# Side-chain swaps in a nanobody designed against an archaeal H protein

The target is a probable glycine cleavage system H protein from Archaea.

Target sequence: MTYEVRDNLLYTKEHEWAEIIDGEAKIGITDYAQKSLGDITYLEISVEVGDEVERGQVLGVVESVKATSDIYAPLSGKVIEINQEVIDSPEIINEDPYGKGWILRLEIKDEEEKNKLLSPKEYSDIIKED

Starting nanobody, numbered sequentially along the chain: QVQLQESGGGLVQAGSSLRLACAATGSIFSKYSMGWYRQAPGKQRGMVAIIYSGGITRYADSVKGRFTISRDNAKNTVYLQMNSLKPEDTATYYCHAREEISLAGLRESPDYWGQGTQVTVSS

Predicted complex (target, then binder):
Amino acid sequence: MTYEVRDNLLYTKEHEWAEIIDGEAKIGITDYAQKSLGDITYLEISVEVGDEVERGQVLGVVESVKATSDIYAPLSGKVIEINQEVIDSPEIINEDPYGKGWILRLEIKDEEEKNKLLSPKEYSDIIKED
Amino acid sequence: QVQLQESGGGLVQAGSSLRLACAATGSIFSKYSMGWYRQAPGKQRGMVAIIYSGGITRYADSVKGRFTISRDNAKNTVYLQMNSLKPEDTATYYCHAREEISLAGLRESPDYWGQGTQVTVSS
């Protein structure tokens, strides 16, 4: 099975991606994650716009017909936007995990935390080993 | 393996409350999402409430505001507090456990079902 890894993103071991632009991060789950889950039936986000989150904090839960998993914050920051469209229609994540399937956006609190994230090559190596 | 044992069902009048309990034995409870499903005669089994290992809860629209799911990890037990019961809540209620897994690999979350407990709400 072939998995897409985008070159403009940073990643976590928990299969989240972060697109970092101008002190903000857009966050979702990877193509590997959505293929591993299968058809996603439920997404809930447990934080609200304006909340401060810490790197590694649970942001929500994603559930498919075959699996249930938490979604973790890749970076510390303030929640500035939550994608209601994917909450209402979680299958968008299966269709376009890196585009319309984004989940939330953060205002980054600590720019140095991006050094703890995985490059596209490092992430590609992790998903091959699994 | 995980074994699930429900209790607390019964016959009650509309407007009454009941508290269901589901005791889990076997594998470590804290890695599981726990839930309640119900099935009335001639109907498909449907989700009532789920509590995920991280504490997030989910409810069917028909029970929101009336039912509360909670868990006690020290006792390996999940509860369903059912308030303002209606005749349409009459069903067999099943406890469900699903192991939450890392998103690594192409594997499924194992799941387990209890035997069910009957809740009957008379008008």

All structures and binding outcomes here come from computed predictions, and none has been measured.

1. The first trial is R98→W + G105→I, both in the binder's CDR3. R98 forms a salt bridge with target E63 and hydrogen bonds to target T68 and the backbone of target S64 and V65. The backbone of G105 hydrogen-bonds to target Y32 and S36. The pair ranks worse than the starting design, and no reliable binding geometry emerges. Tryptophan cannot reproduce arginine's charged network, and isoleucine restricts a flexible backbone, so either swap could be responsible.

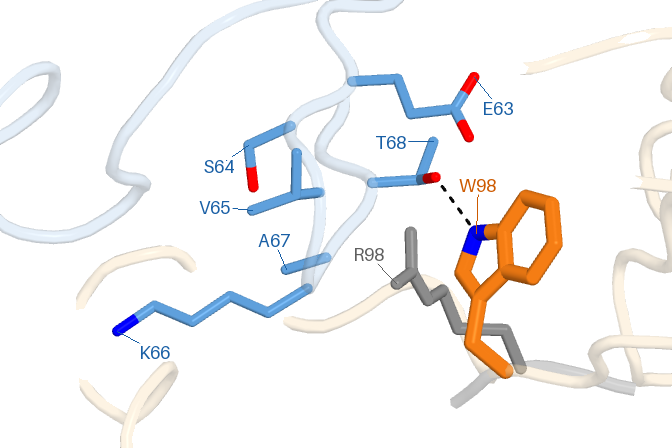
R98→W beside target residues E63 to T68, with the old side chain gray, the new one orange and the target's residues blue. Dashes in these pictures mark polar contacts in a single prediction; a bond that most other predictions lack is treated as absent in the text.

2. G54→A alters a CDR2 residue with no consistent target contact. Predicted affinity increases, and this design becomes the running best. The new methyl group rests against target V58, probably adding a little hydrophobic contact at the edge of the interface.

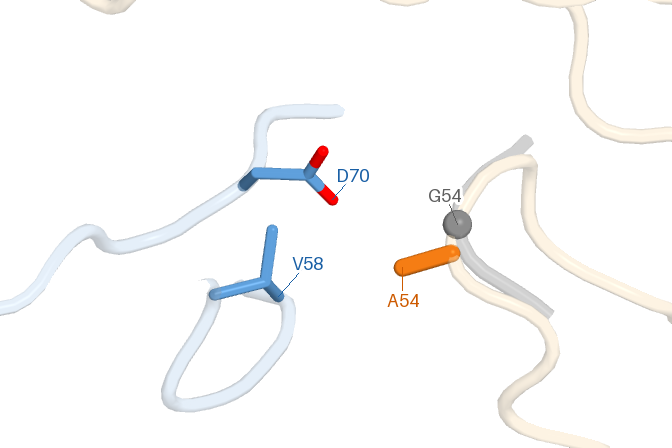
G54→A with target V58 and D70.

3. I56→H + E100→G spans two loops. In CDR2, I56 lies against target E44, S46, G60 and V61, while E100 in CDR3 touches target T68 and sits near the like charge of target D70. The design ranks far worse than the running best, and its placement on the target becomes uncertain. Histidine may fit poorly where isoleucine lay, or glycine may loosen CDR3; the trial cannot separate the two.

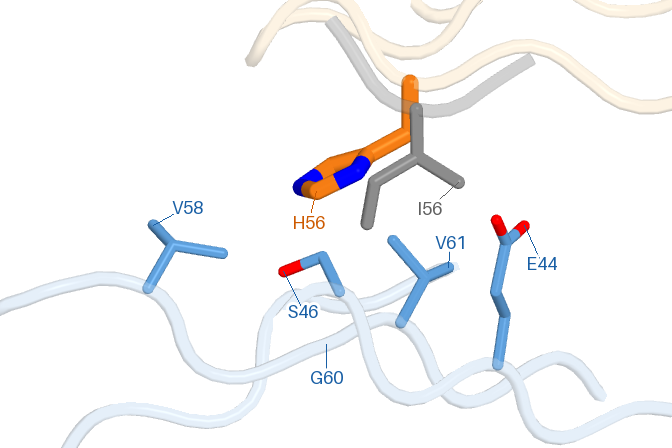
I56→H with target E44, S46, V58, G60 and V61.

4. Y52→F + I56→A changes I56 together with its CDR2 neighbour Y52, which lies against target Y42, V61 and T68 and hydrogen-bonds to target E63. This is expected to be a far weaker binder, with no dependable docked arrangement. Losing both the tyrosine hydroxyl and most of the isoleucine side chain plausibly undermines the CDR2 patch, though neither loss is isolated.

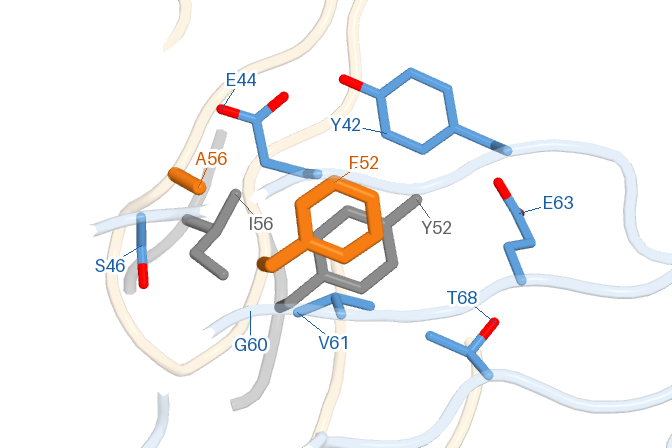
Y52→F + I56→A with target Y42, E44, S46, G60, V61, E63 and T68.

5. I56→L exchanges the isoleucine over target E44, S46, G60 and V61 for its isomer. Predicted affinity decreases. Leucine reaches the same residues, so the contacts do not explain the decline, though its different branching could subtly alter the fit.

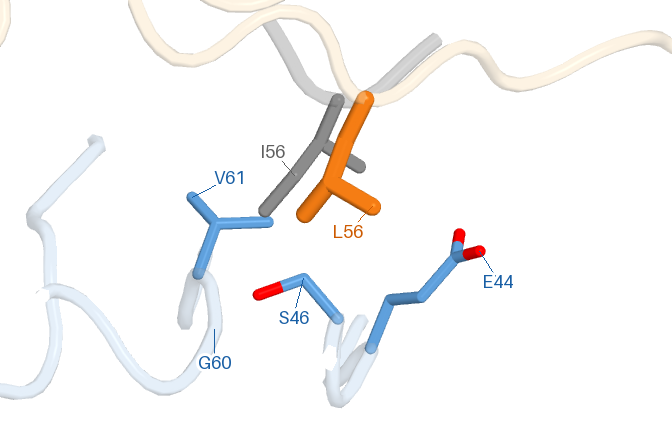
I56→L with target E44, S46, G60 and V61.

6. E100→T replaces the binder glutamate that touches target T68 and approaches target D70. The variant ranks better and takes over as the running best. T100 now sits against target S69. A small neutral side chain probably relieves repulsion from the target's aspartate while keeping contact with this strand.

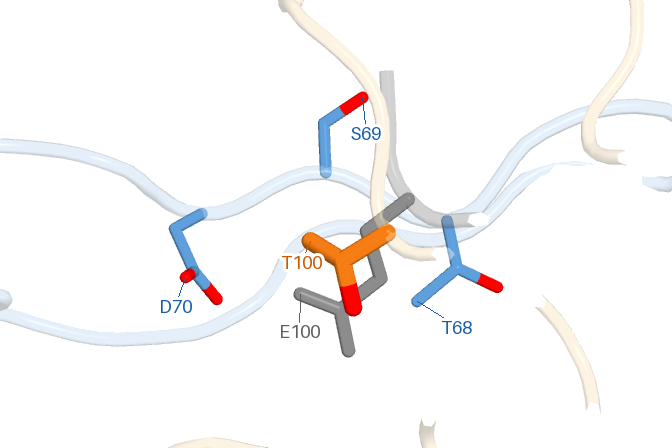
E100→T with target T68, S69 and D70.

7. In R58→Y + S102→V, the first swap falls on a CDR2 arginine that leans on target Y42 and forms a salt bridge with target E63. The second falls on a CDR3 serine that only grazes target H15 and S69. Predicted affinity decreases sharply, and the model finds no convincing complex. The lost charge pair is the more obvious suspect, but valine could also distort the loop.

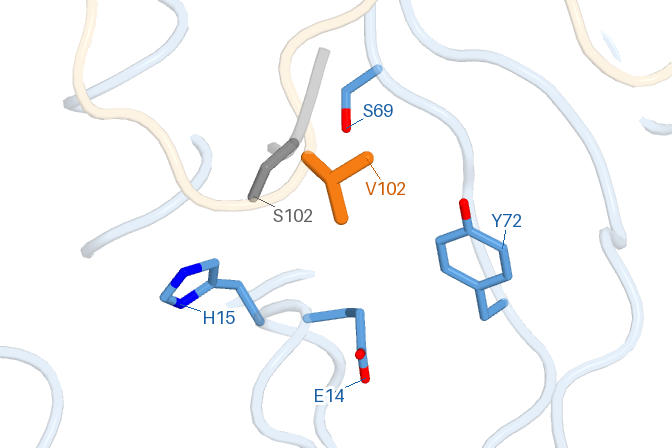
S102→V with target E14, H15, S69 and Y72.

8. E108→G removes a CDR3 side chain that rests against target K66. The ranking hardly moves, and the running best stands. Glycine just brushes that lysine, and binder R98 loses its hydrogen bond to the lysine's backbone. Meanwhile, binder R98 and L103 gain contact with target T68 and E16, respectively. Either these shifts cancel or the glutamate contributes little.

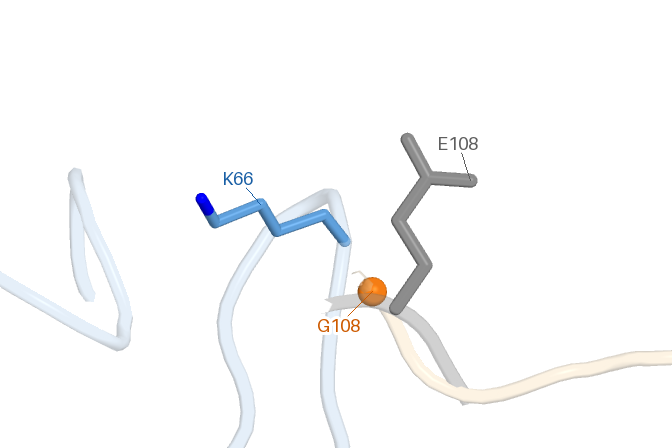
E108→G with target K66.

9. I101→V + L106→V shortens two CDR3 side chains. I101 touches target A67, and its backbone hydrogen-bonds to the backbone of target T68 and to target S69; L106 has no lasting target contact. The result is expected to be a stronger binder, and both swaps are carried forward. V101 keeps the hydrogen bonds but leaves target A67, while V106 remains out of contact. The contacts do not account for the gain, and neither swap can be credited alone.

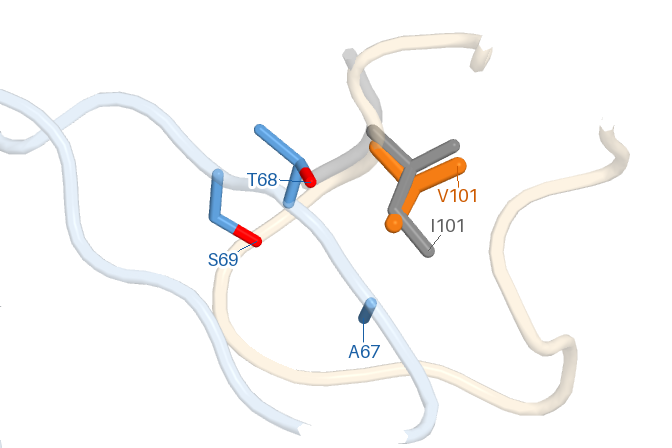
I101→V with target A67, T68 and S69.

10. S102→G trims a binder residue whose backbone now hydrogen-bonds to target S69. Predicted affinity is essentially unchanged, so serine stays. Glycine makes the same bond, suggesting that the main chain does the work here.

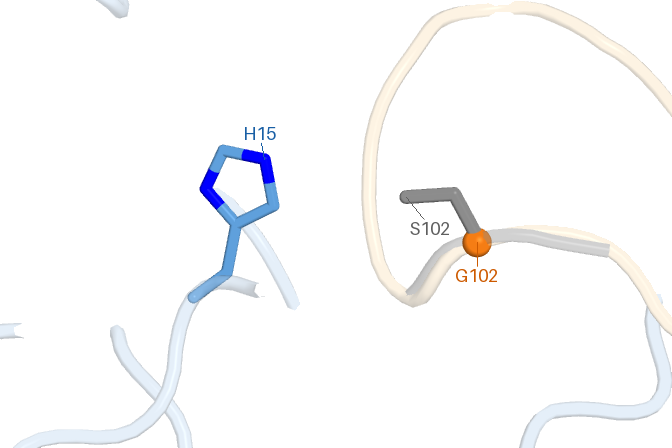
S102→G with target H15.

11. S33→G acts in CDR1, where the serine makes only glancing contact with target T68. It ranks level with the running best and is not adopted. The faint contact disappears, which implies that it was worth little.

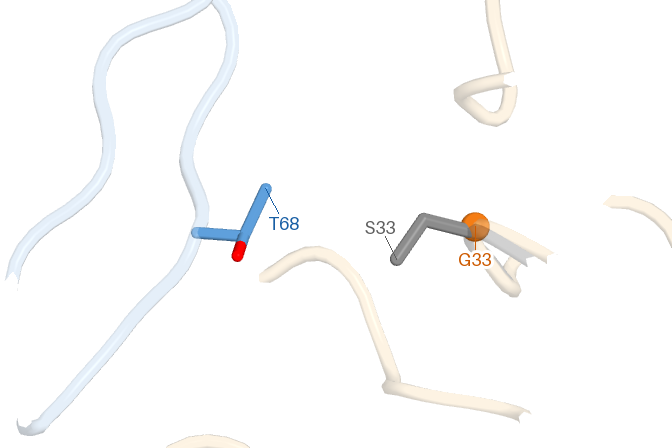
S33→G with target T68.

12. G105→F puts an aromatic ring on a CDR3 residue that now only skims target S36. The design ranks worse. F105 finds no steady partner, and the loop's contacts shift: binder L103 leaves target H15 and I29 for target L37, and binder V106 meets target S36 and L37. The bond from binder S102 to target S69 is also lost. Glycine may permit a loop shape that bulkier residues disfavor, which would also fit trial 1.

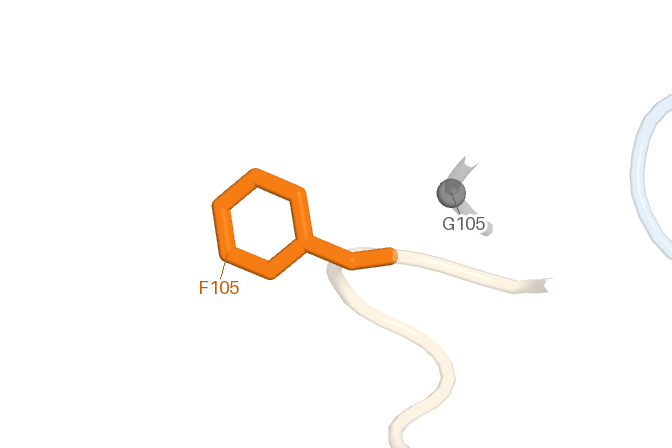
G105→F, with no target residue near enough to be drawn.

13. L103→N replaces the CDR3 leucine nestled among target H15, E16, I29 and S69. A weaker binder is expected. Asparagine keeps only a slight touch on target H15. Binder S102 loses its bond to target S69 and binder A104 leaves target Y32, although binder Y52 gains contact with target E63. This partly hydrophobic site seems to need a nonpolar side chain to hold the loop tip in place.

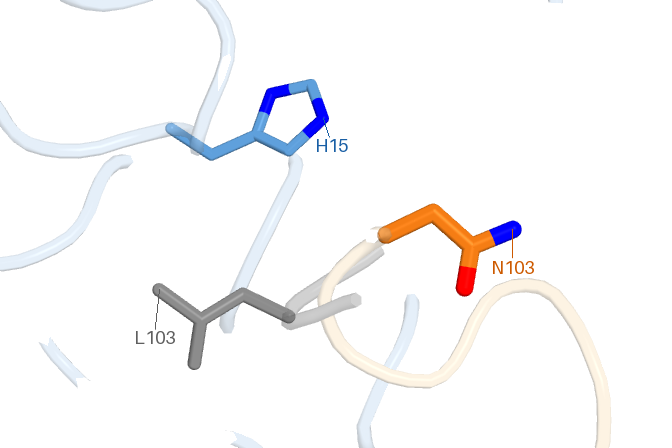
L103→N with target H15, shown with the old binder laid onto the new pose.

14. A104→Y enlarges the CDR3 alanine that lies against target H15 and Y32. Predicted affinity decreases. The tyrosine nevertheless reaches widely, touching target residues that include I29, A33, L37, V62 and I71, and hydrogen-bonding to target E16, L37, S69 and D70. Binder L103, however, loses target I29 and S69, and binder S102 loses its bond to target S69. The ring appears to take over the leucine's site, disrupting an arrangement that its own contacts do not make up for.

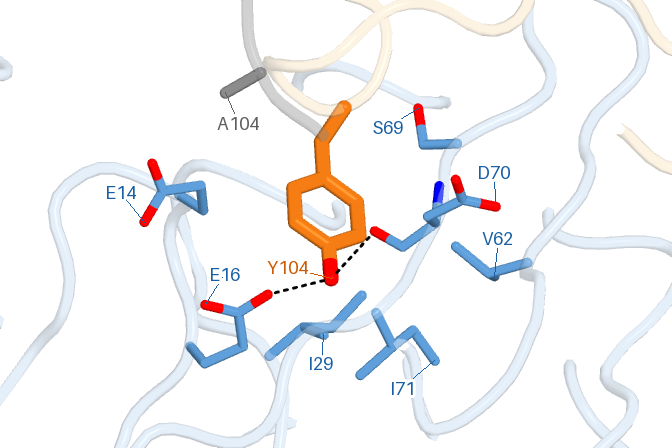
A104→Y with target E14, E16, I29, V62, S69, D70 and I71.

15. Y52→K replaces the CDR2 ring that sits against target Y42, V61 and T68 and hydrogen-bonds to target E63. The variant ranks far worse, and its binding mode cannot be assigned with confidence. Lysine could in principle pair with that glutamate, but it lacks the ring's broad, rigid surface. Read with trial 4, this suggests that the ring matters and that the hydroxyl may matter too.

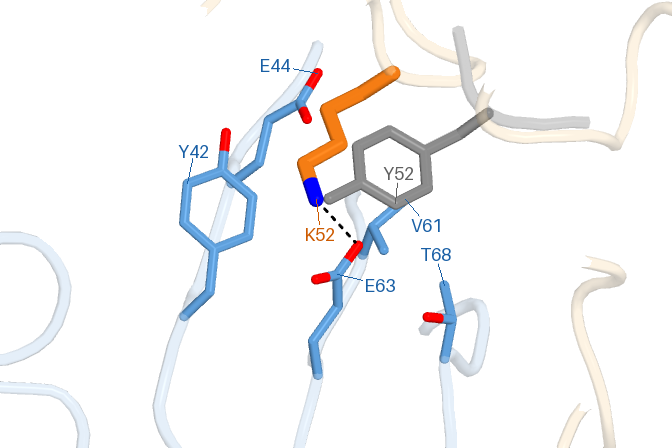
Y52→K with target Y42, E44, V61, E63 and T68.

16. I28→G + I56→L combines a CDR1 position that makes no regular target contact with the CDR2 isoleucine over target E44, S46, G60 and V61. The pair ranks about the same as the running best, which is retained. G28 stays clear of the target, and L56 keeps these contacts except target G60. Leucine alone ranked worse in trial 5, but the rest of the binder has since changed, so the difference cannot be assigned to I28→G.

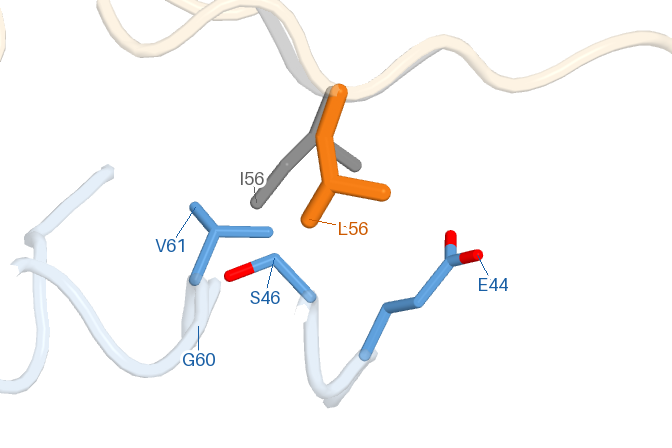
I56→L with target E44, S46, G60 and V61.

The best design overall is that of trial 9, carrying G54→A + E100→T + I101→V + L106→V. It ranks far better than the start, and its predicted interface is moderately confident.

Final sequence: QVQLQESGGGLVQAGSSLRLACAATGSIFSKYSMGWYRQAPGKQRGMVAIIYSAGITRYADSVKGRFTISRDNAKNTVYLQMNSLKPEDTATYYCHARETVSLAGVRESPDYWGQGTQVTVSS

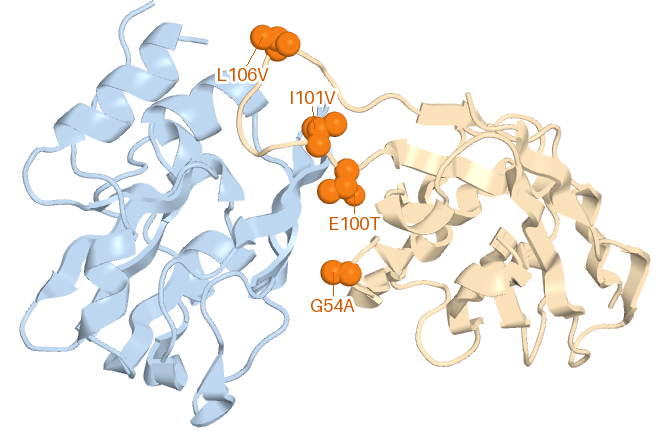
The whole final complex, with the target pale blue, the binder pale orange and the side chains that differ from the start as orange spheres.

Against this target, the predictions favor a binder that surrounds target E63 with Y52, R58 and R98, although the arginines were only changed alongside other swaps. In CDR2 they favor tyrosine at 52, alanine at 54 beside target V58, and an aliphatic residue at 56, where isoleucine is the safest choice. In CDR3 they favor neutral threonine at 100 near target D70, and the valine pair at 101 and 106. Backbone hydrogen bonds from binder 101, 102 and 109 to target K66, T68 and S69 appear to hold the loop, while leucine at 103 rests against target H15 and I29. Binder positions 33, 102 and 108 each tolerate glycine. The predictions disfavor an acid at 100, lysine at 52, asparagine at 103, and large aromatic residues at 104 or 105, even when a ring adds contacts of its own.